The target was the flagellar export protein FliJ from Bacillota.

Target sequence: MARRKKLENTSLEEQLEYVEQEIRTKESDLKELCHRAKEIRKKIEEKQKDELFKALVASGKTIDEVMRFIKATGEDKIE

Starting minibinder sequence: SSPFMRALDSAVSKAKSGPELAQAIWDVFKAERQKQIDRVKKKYGGKEPLKEAAEIDAVRKRVSGQIKAIIDFFRKNQ

Here is the predicted structure of the unmutated complex.
Amino acid sequence: MARRKKLENTSLEEQLEYVEQEIRTKESDLKELCHRAKEIRKKIEEKQKDELFKALVASGKTIDEVMRFIKATGEDKIE
Amino acid sequence: SSPFMRALDSAVSKAKSGPELAQAIWDVFKAERQKQIDRVKKKYGGKEPLKEAAEIDAVRKRVSGQIKAIIDFFRKNQ
């Protein structure tokens, strides 16, 4: 009686209010997921930055060598 | 040469150490990535959110791949 009959007696205005509340809840959940995704992306970037630093320092490459590589292989792909 | 390549050349030329060089390369690629993301956002103007998100993801993957190619170059010649 209680739950099913209550829903059958609910006005359109009450039904709309309920759906609007659910929308706000889902928006809050989406914002939290977006925040978590940004944090994970930040960690992925920090990891790649650290890889770049380590590889460059260990390589001993000169500025000219780096620029030649970028121009020869990456100019069209970078732009 | 392109504005991107001029920015990269300028930043790289000022570096005095390995860490400074790596930072310069990182900063230039990060700025170029954001510039391309901003272009995608302007292209769609909020009208195609799924296509916009897919193109932004493609930008992120492409720039990450370019940085990986540089990393691999450094590692290959160690």

All structures and effects on binding described here were inferred by computation, and none was measured.

In trial 1, the binder changes Arg33Glu/Lys68Gln raised predicted affinity, and this variant became the working design. Arg33 had formed a salt bridge with target Glu45, whereas Glu33 placed a like charge beside it. Gln68 remained at the margin of the interface. Elsewhere, binder Lys30 and Arg75 gained salt bridges to target Glu45 and Glu51, respectively, which may have outweighed the repulsion.

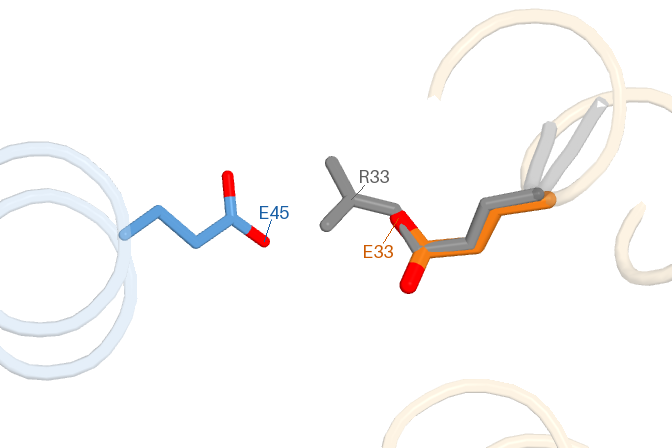
Binder change Arg33Glu beside target Glu45, with the old side chain in gray, the new one in orange and the target residue in blue. In every panel, a dashed line is a polar contact in that particular model; a bond that most other predictions lack is treated as absent in the text.

Trial 2, Leu21Pro/Arg62Asp/Ile70Lys, ranked lower than the working design and was discarded. Binder residue 21 shifted from target Val66 to Ile63, and Asp62 made no stable contact. Binder Ile70 had rested against target Phe69 and Ile70, but lysine retained only the latter. Proline within a helix and a charge against a nonpolar surface were both plausible causes.

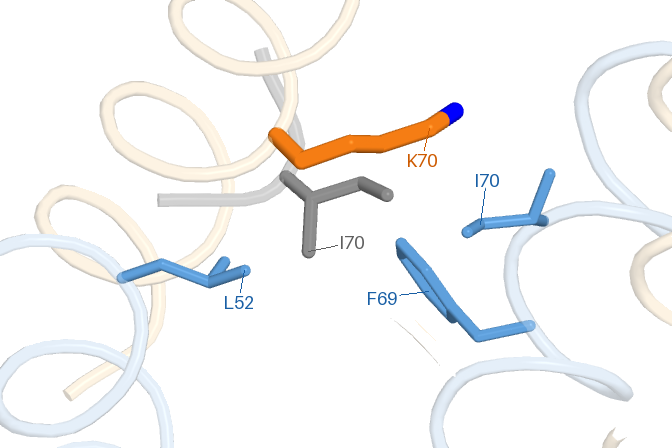
Binder change Ile70Lys with target Leu52, Phe69 and Ile70.

With Gln36Ile/Ile71Met in trial 3, computed binding went down, and neither change was kept. Binder residue 36 lost its glancing contact with the target's C-terminus. Met71 preserved the isoleucine's contacts with target Glu51 and Leu52 and added Gln48 and Ala55. The contacts did not readily explain the decline, although a flexible methionine may cost more to order than isoleucine.

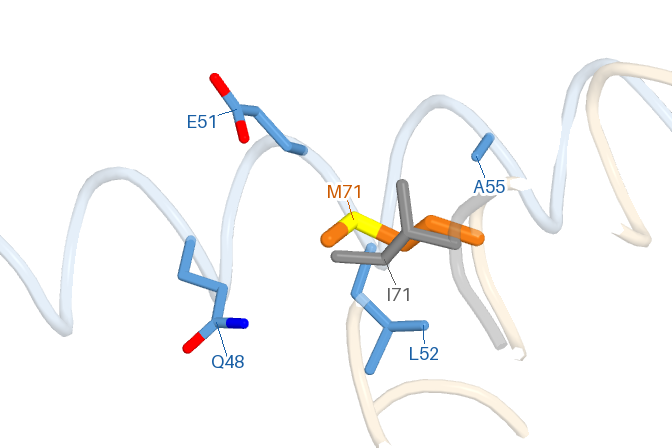
Ile71Met with target Gln48, Glu51, Leu52 and Ala55.

Leu21Asp/Ile25Tyr, in trial 4, was predicted to destabilize the complex and was set aside. Asp21 gave up the leucine's contact with target Val66, while binder residue 25 moved from target Leu52 and Ile70 to Leu56 and Ile63. Binder Ala22, Gln23 and Trp26 also lost packing. A carboxylate facing nonpolar residues, a bulky ring displacing the second helix, or both may have been responsible.

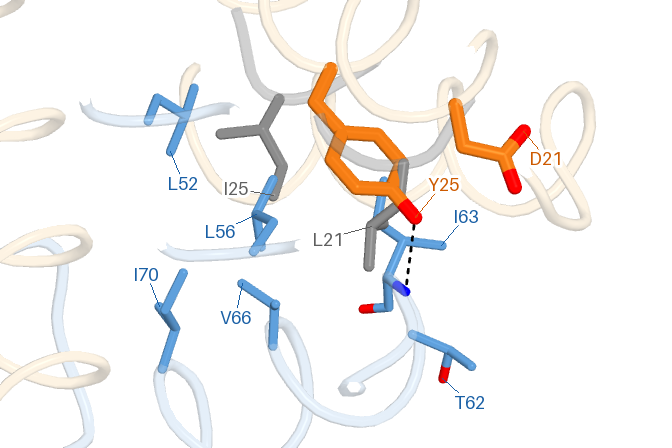
Leu21Asp/Ile25Tyr with target Leu52, Leu56, Ile63, Val66 and Ile70.

Trial 5 introduced Phe73Trp/Asn77Leu and left predicted affinity about the same. Trp73 held on to target Phe69 and also reached Val66, while Leu77 lay against target Lys61, which the asparagine had only grazed. The added nonpolar surface brought no evident benefit, and the working design was unchanged.

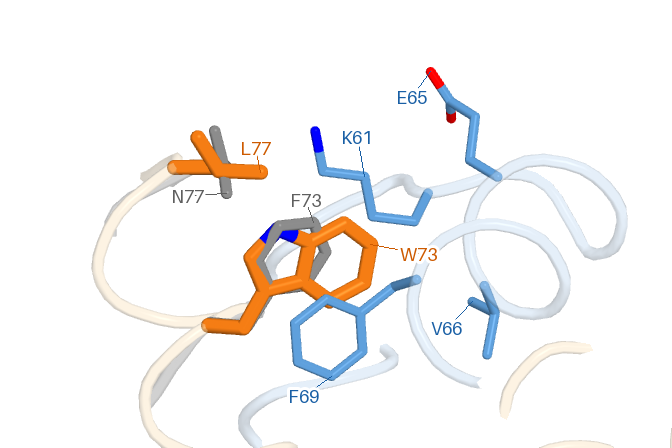
Phe73Trp/Asn77Leu with target Lys61, Glu65, Val66 and Phe69.

In trial 6, Val12Asp/Phe74Ala/Asn77Glu ranked higher, and all three changes were carried forward. Binder Phe74 had contacted target Ala55, Leu56, Ser59, Lys61 and Val66, of which alanine kept Ala55 and Leu56. Asp12 lost the valine's contact with target Met67, Glu77 had no stable partner, and binder Phe4 and Met5 gained contacts with target Asp76. The local losses did not explain the improvement; a smaller residue 74 may have let the helices settle differently, but its effect was not isolated.

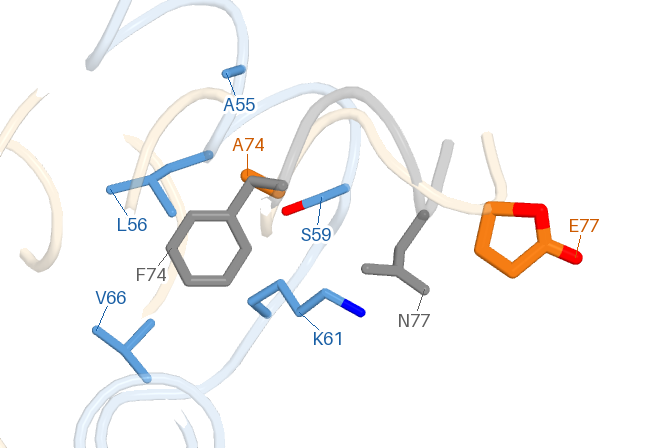
Phe74Ala/Asn77Glu with target Ala55, Leu56, Ser59, Lys61 and Val66.

Lys14Ile/Leu21Trp, in trial 7, made little difference to computed binding and was not adopted. Ile14 lacked a stable target contact. Trp21 covered target Leu56 and Ile63 as leucine had, exchanging Thr62 for Val66, which suggested that this patch had room for a larger hydrophobic side chain.

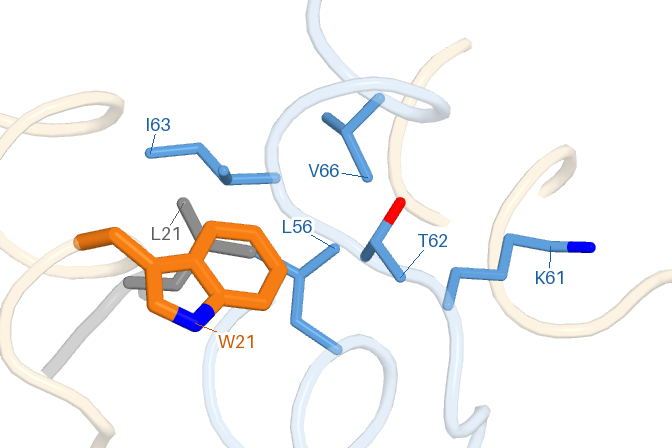
Leu21Trp with target Leu56, Thr62, Ile63 and Val66.

For Gln23Trp/Ile71Arg/Ala74Gln in trial 8, predicted affinity was far lower, and the variant was dropped. Binder residue 23 stayed on target Phe53. Arg71 formed a salt bridge with target Glu51 but lost Leu52, and Gln74 hydrogen-bonded to the target backbone at Ala55 and Lys61 but lost Leu56. The new polar bonds, which compete with water, probably failed to repay the loss of packing against these leucines.

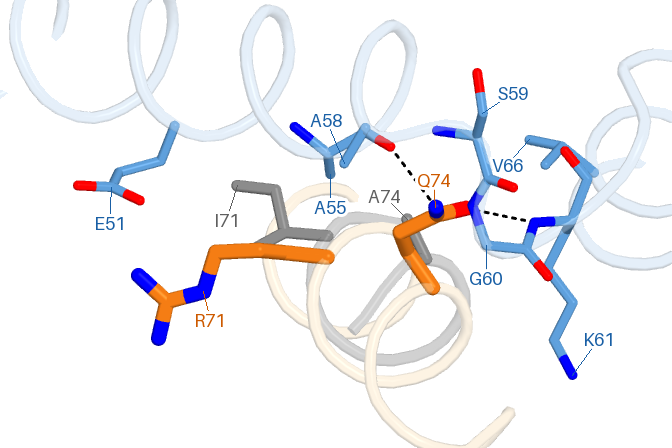
Ile71Arg/Ala74Gln with target Glu51, Ala55, Ser59 and Lys61.

Trial 9, Met5Phe/Arg60Lys, ranked level with the working design, which was retained. Phe5 kept the methionine's contacts with target Met67, Ile70 and Asp76 and added Lys71. Lys60 lost both the arginine's packing against target Arg41 and its proximity to that like charge, effects that may have offset each other.

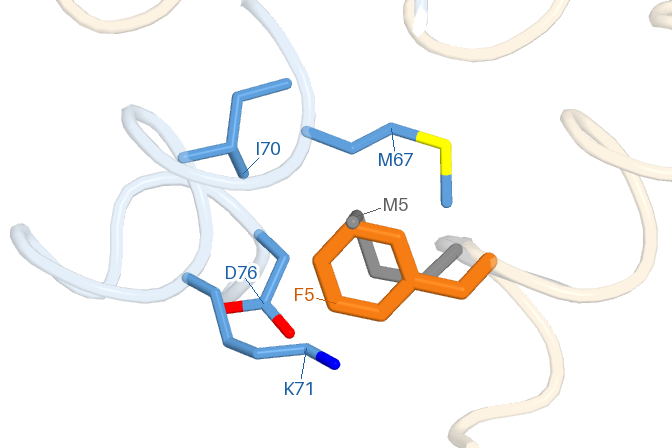
Met5Phe with target Met67, Ile70, Lys71 and Asp76.

In trial 10, Gln36Lys/Gln66Phe/Ile70Lys was predicted to destabilize the complex strongly and was rejected. Binder residue 36 stayed against target Ile78, while Phe66 forfeited the glutamine's hydrogen bonds to the target backbone at Glu75 and Lys77. Lys70 gained a hydrogen bond to target Thr73 but lost Val66 and remained against the nonpolar Phe69 and Ile70. As in trial 2, partly burying a charge was a likely cost, perhaps compounded here by the lost backbone bonds.

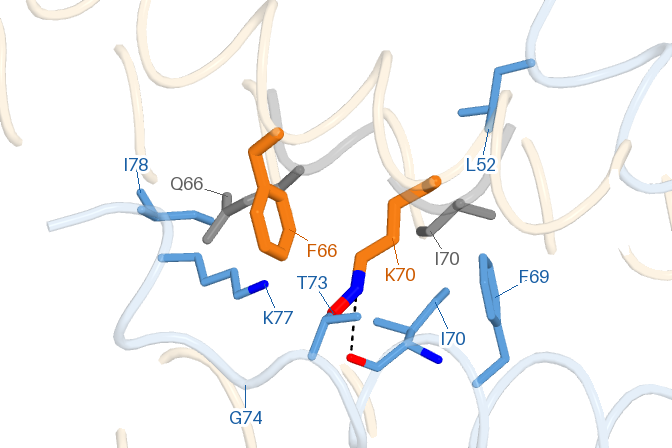
Gln66Phe/Ile70Lys with target Phe69, Ile70, Thr73, Lys77 and Ile78.

With Asp12Val/Pro19Ala in trial 11, computed binding went up, and both changes entered the working design. The restored Val12 again met target Met67, while Ala19 kept target Phe53 and lost Val57. Binder Leu8 regained target Ile70, and binder Asp9 formed a salt bridge with target Lys71. Renewed hydrophobic packing along the first helix was a plausible explanation, though replacing the proline may also have contributed.

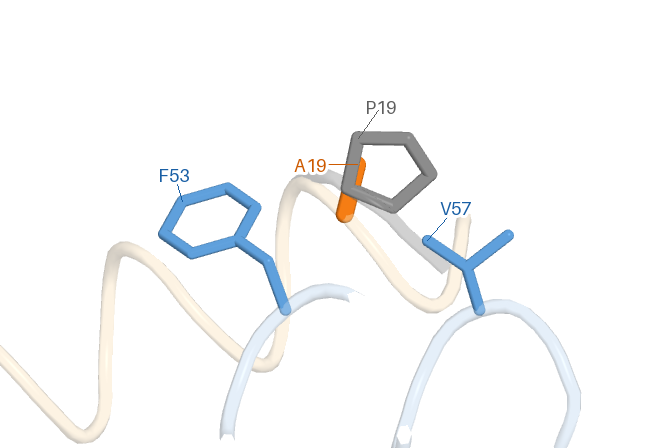
Pro19Ala with target Phe53 and Val57.

Phe4Lys/Gln23Met/Arg39His left predicted affinity essentially unchanged in trial 12 and was not kept. Binder residues 4 and 39 had no stable target contact before or after. Met23 lost the glutamine's contact with target Phe53, which therefore appeared dispensable.

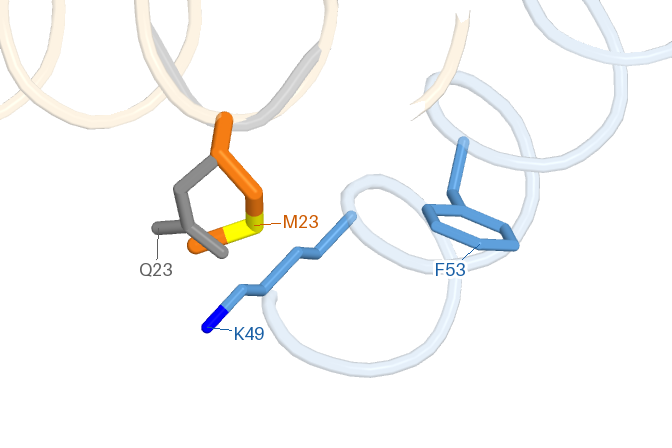
Gln23Met with target Lys49 and Phe53.

In trial 13, Leu21Thr/Phe29His/Ala69Gly ranked about the same as the working design and did not replace it. Binder Leu21 had nestled among target Leu56, Ile63 and Val66, whereas threonine only brushed the first two. His29 lost target Ile70, and Gly69 scarcely reached target Phe69. Binder Met5 gained contact with target Ile70, but the contacts did not otherwise explain why these losses were tolerated.

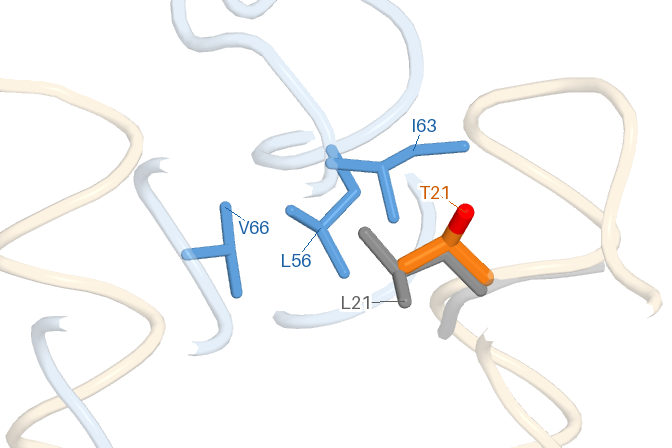
Leu21Thr with target Leu56, Ile63 and Val66.

Trial 14 combined Leu21Thr/Gln23Met/Glu77Asn, and computed binding held steady. Thr21 again made only light contact with the target's hydrophobic patch, Met23 stayed on target Phe53, and Asn77 just reached target Lys61. These positions seemed tolerant of such uncharged replacements, none of which was carried forward.

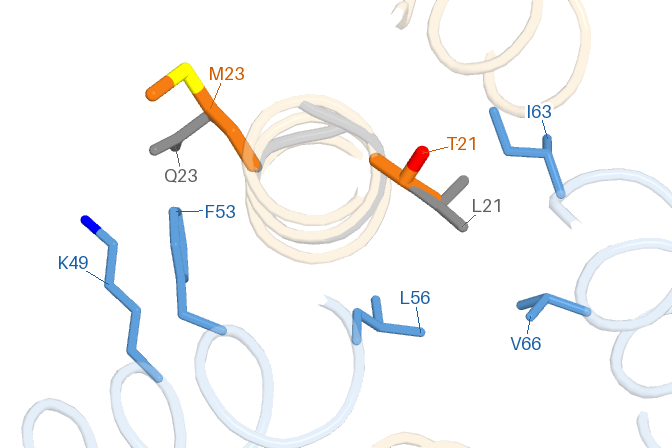
Leu21Thr/Gln23Met with target Lys49, Phe53, Leu56, Ile63 and Val66.

Gln23Tyr/Phe73Tyr/Lys76Asp, in trial 15, was predicted neither to stabilize nor to destabilize the complex appreciably, and the working design stood. Tyr23 retained target Phe53, and Tyr73 preserved the ring's contacts with target Lys61, Glu65, Val66 and Phe69. Binder residue 76 traded a backbone hydrogen bond with target Lys61 for a salt bridge, possibly an even exchange in a loop.

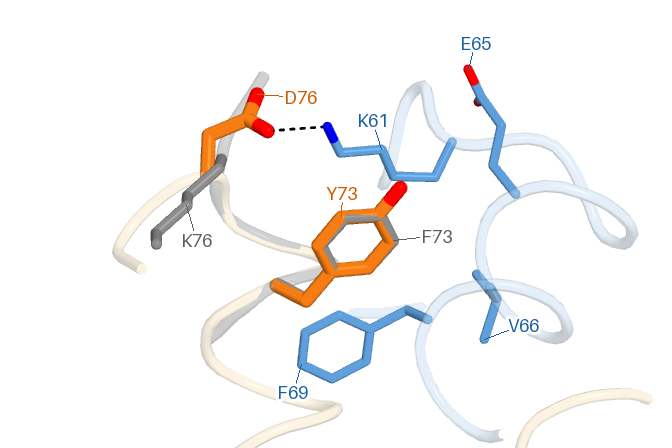
Phe73Tyr/Lys76Asp with target Lys61, Glu65, Val66 and Phe69.

For Asp9Ile/Leu21Thr in trial 16, predicted affinity was similar, and the pair was not adopted. Ile9 replaced the salt bridge to target Lys71 with simple packing and lost Met67, while Thr21 again drew back from target Leu56, Ile63 and Val66. The salt bridge thus seemed not to be essential.

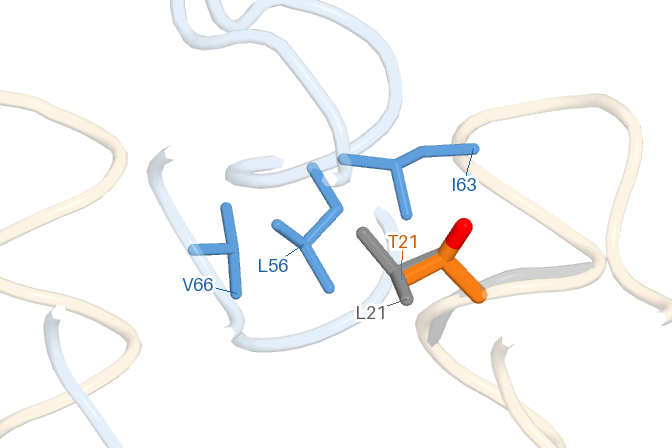
Leu21Thr beside target Leu56, Ile63 and Val66.

Trial 17, Gly18Ser/Glu77Gln, ranked on a par with the working design and was not retained. Ser18 rested on target Val57, which glycine had only skimmed, and binder residue 77 still lacked a stable partner. The small added contact apparently counted for little.

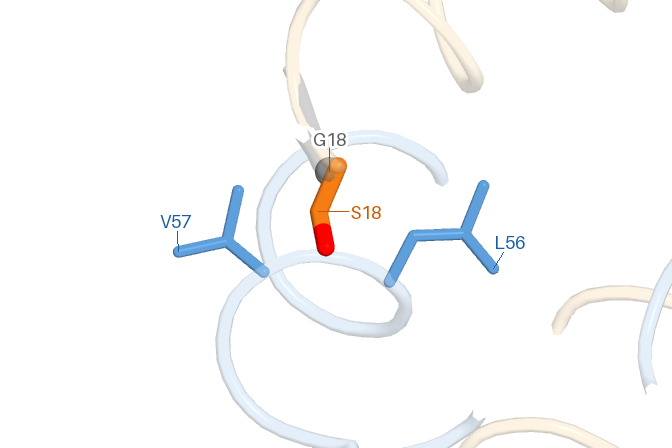
Gly18Ser with target Leu56 and Val57.

The best design overall came from trial 11 and ranked far higher than the start, with a confidently predicted interface. It carried Pro19Ala/Arg33Glu/Lys68Gln/Phe74Ala/Asn77Glu, residue 12 having returned to valine.

Final sequence: SSPFMRALDSAVSKAKSGAELAQAIWDVFKAEEQKQIDRVKKKYGGKEPLKEAAEIDAVRKRVSGQIQAIIDFARKEQ

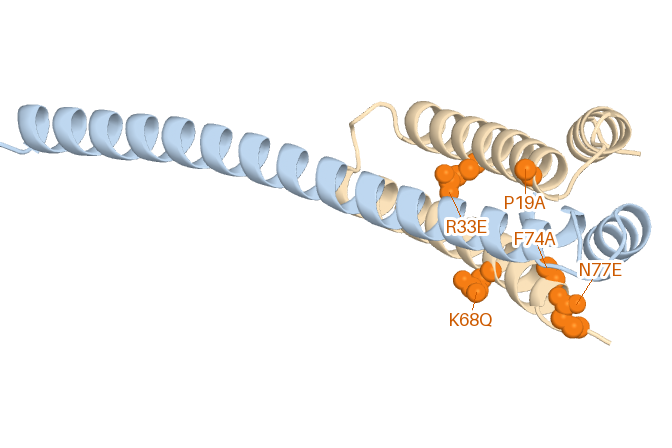
The final complex, with the target in pale blue, the binder in pale orange and side chains differing from the start as orange spheres.

Taken together, the predictions favored a hydrophobic binder face covering target Leu52, Phe53, Leu56, Ile63, Val66, Met67, Phe69 and Ile70. On the binder's third helix, this meant isoleucine at 70 and 71, an aromatic ring at 73 and, in the best combination, a small alanine at 74. Binder Leu8, Val12, Ala19, Ala22, Ile25 and Trp26 supplied further nonpolar packing from the other helices. Around this face, binder Lys30 and Arg75 paired with target Glu45 and Glu51, and binder Ser64 hydrogen-bonded to target Gln48, although these binder positions were never varied. Binder position 21 accepted leucine, tryptophan or threonine, and extra bulk at 5, 21 or 73 brought no clear predicted gain.

The predictions disfavored binders carrying lysine at 70, methionine or arginine at 71, or proline or aspartate at 21. Tyrosine at 25, phenylalanine at 66 and glutamine at 74 also appeared only in lower-ranked variants. Because changes came in groups, individual blame remained an inference, but the pattern favored keeping charges off the hydrophobic face, even where they could form a new polar bond.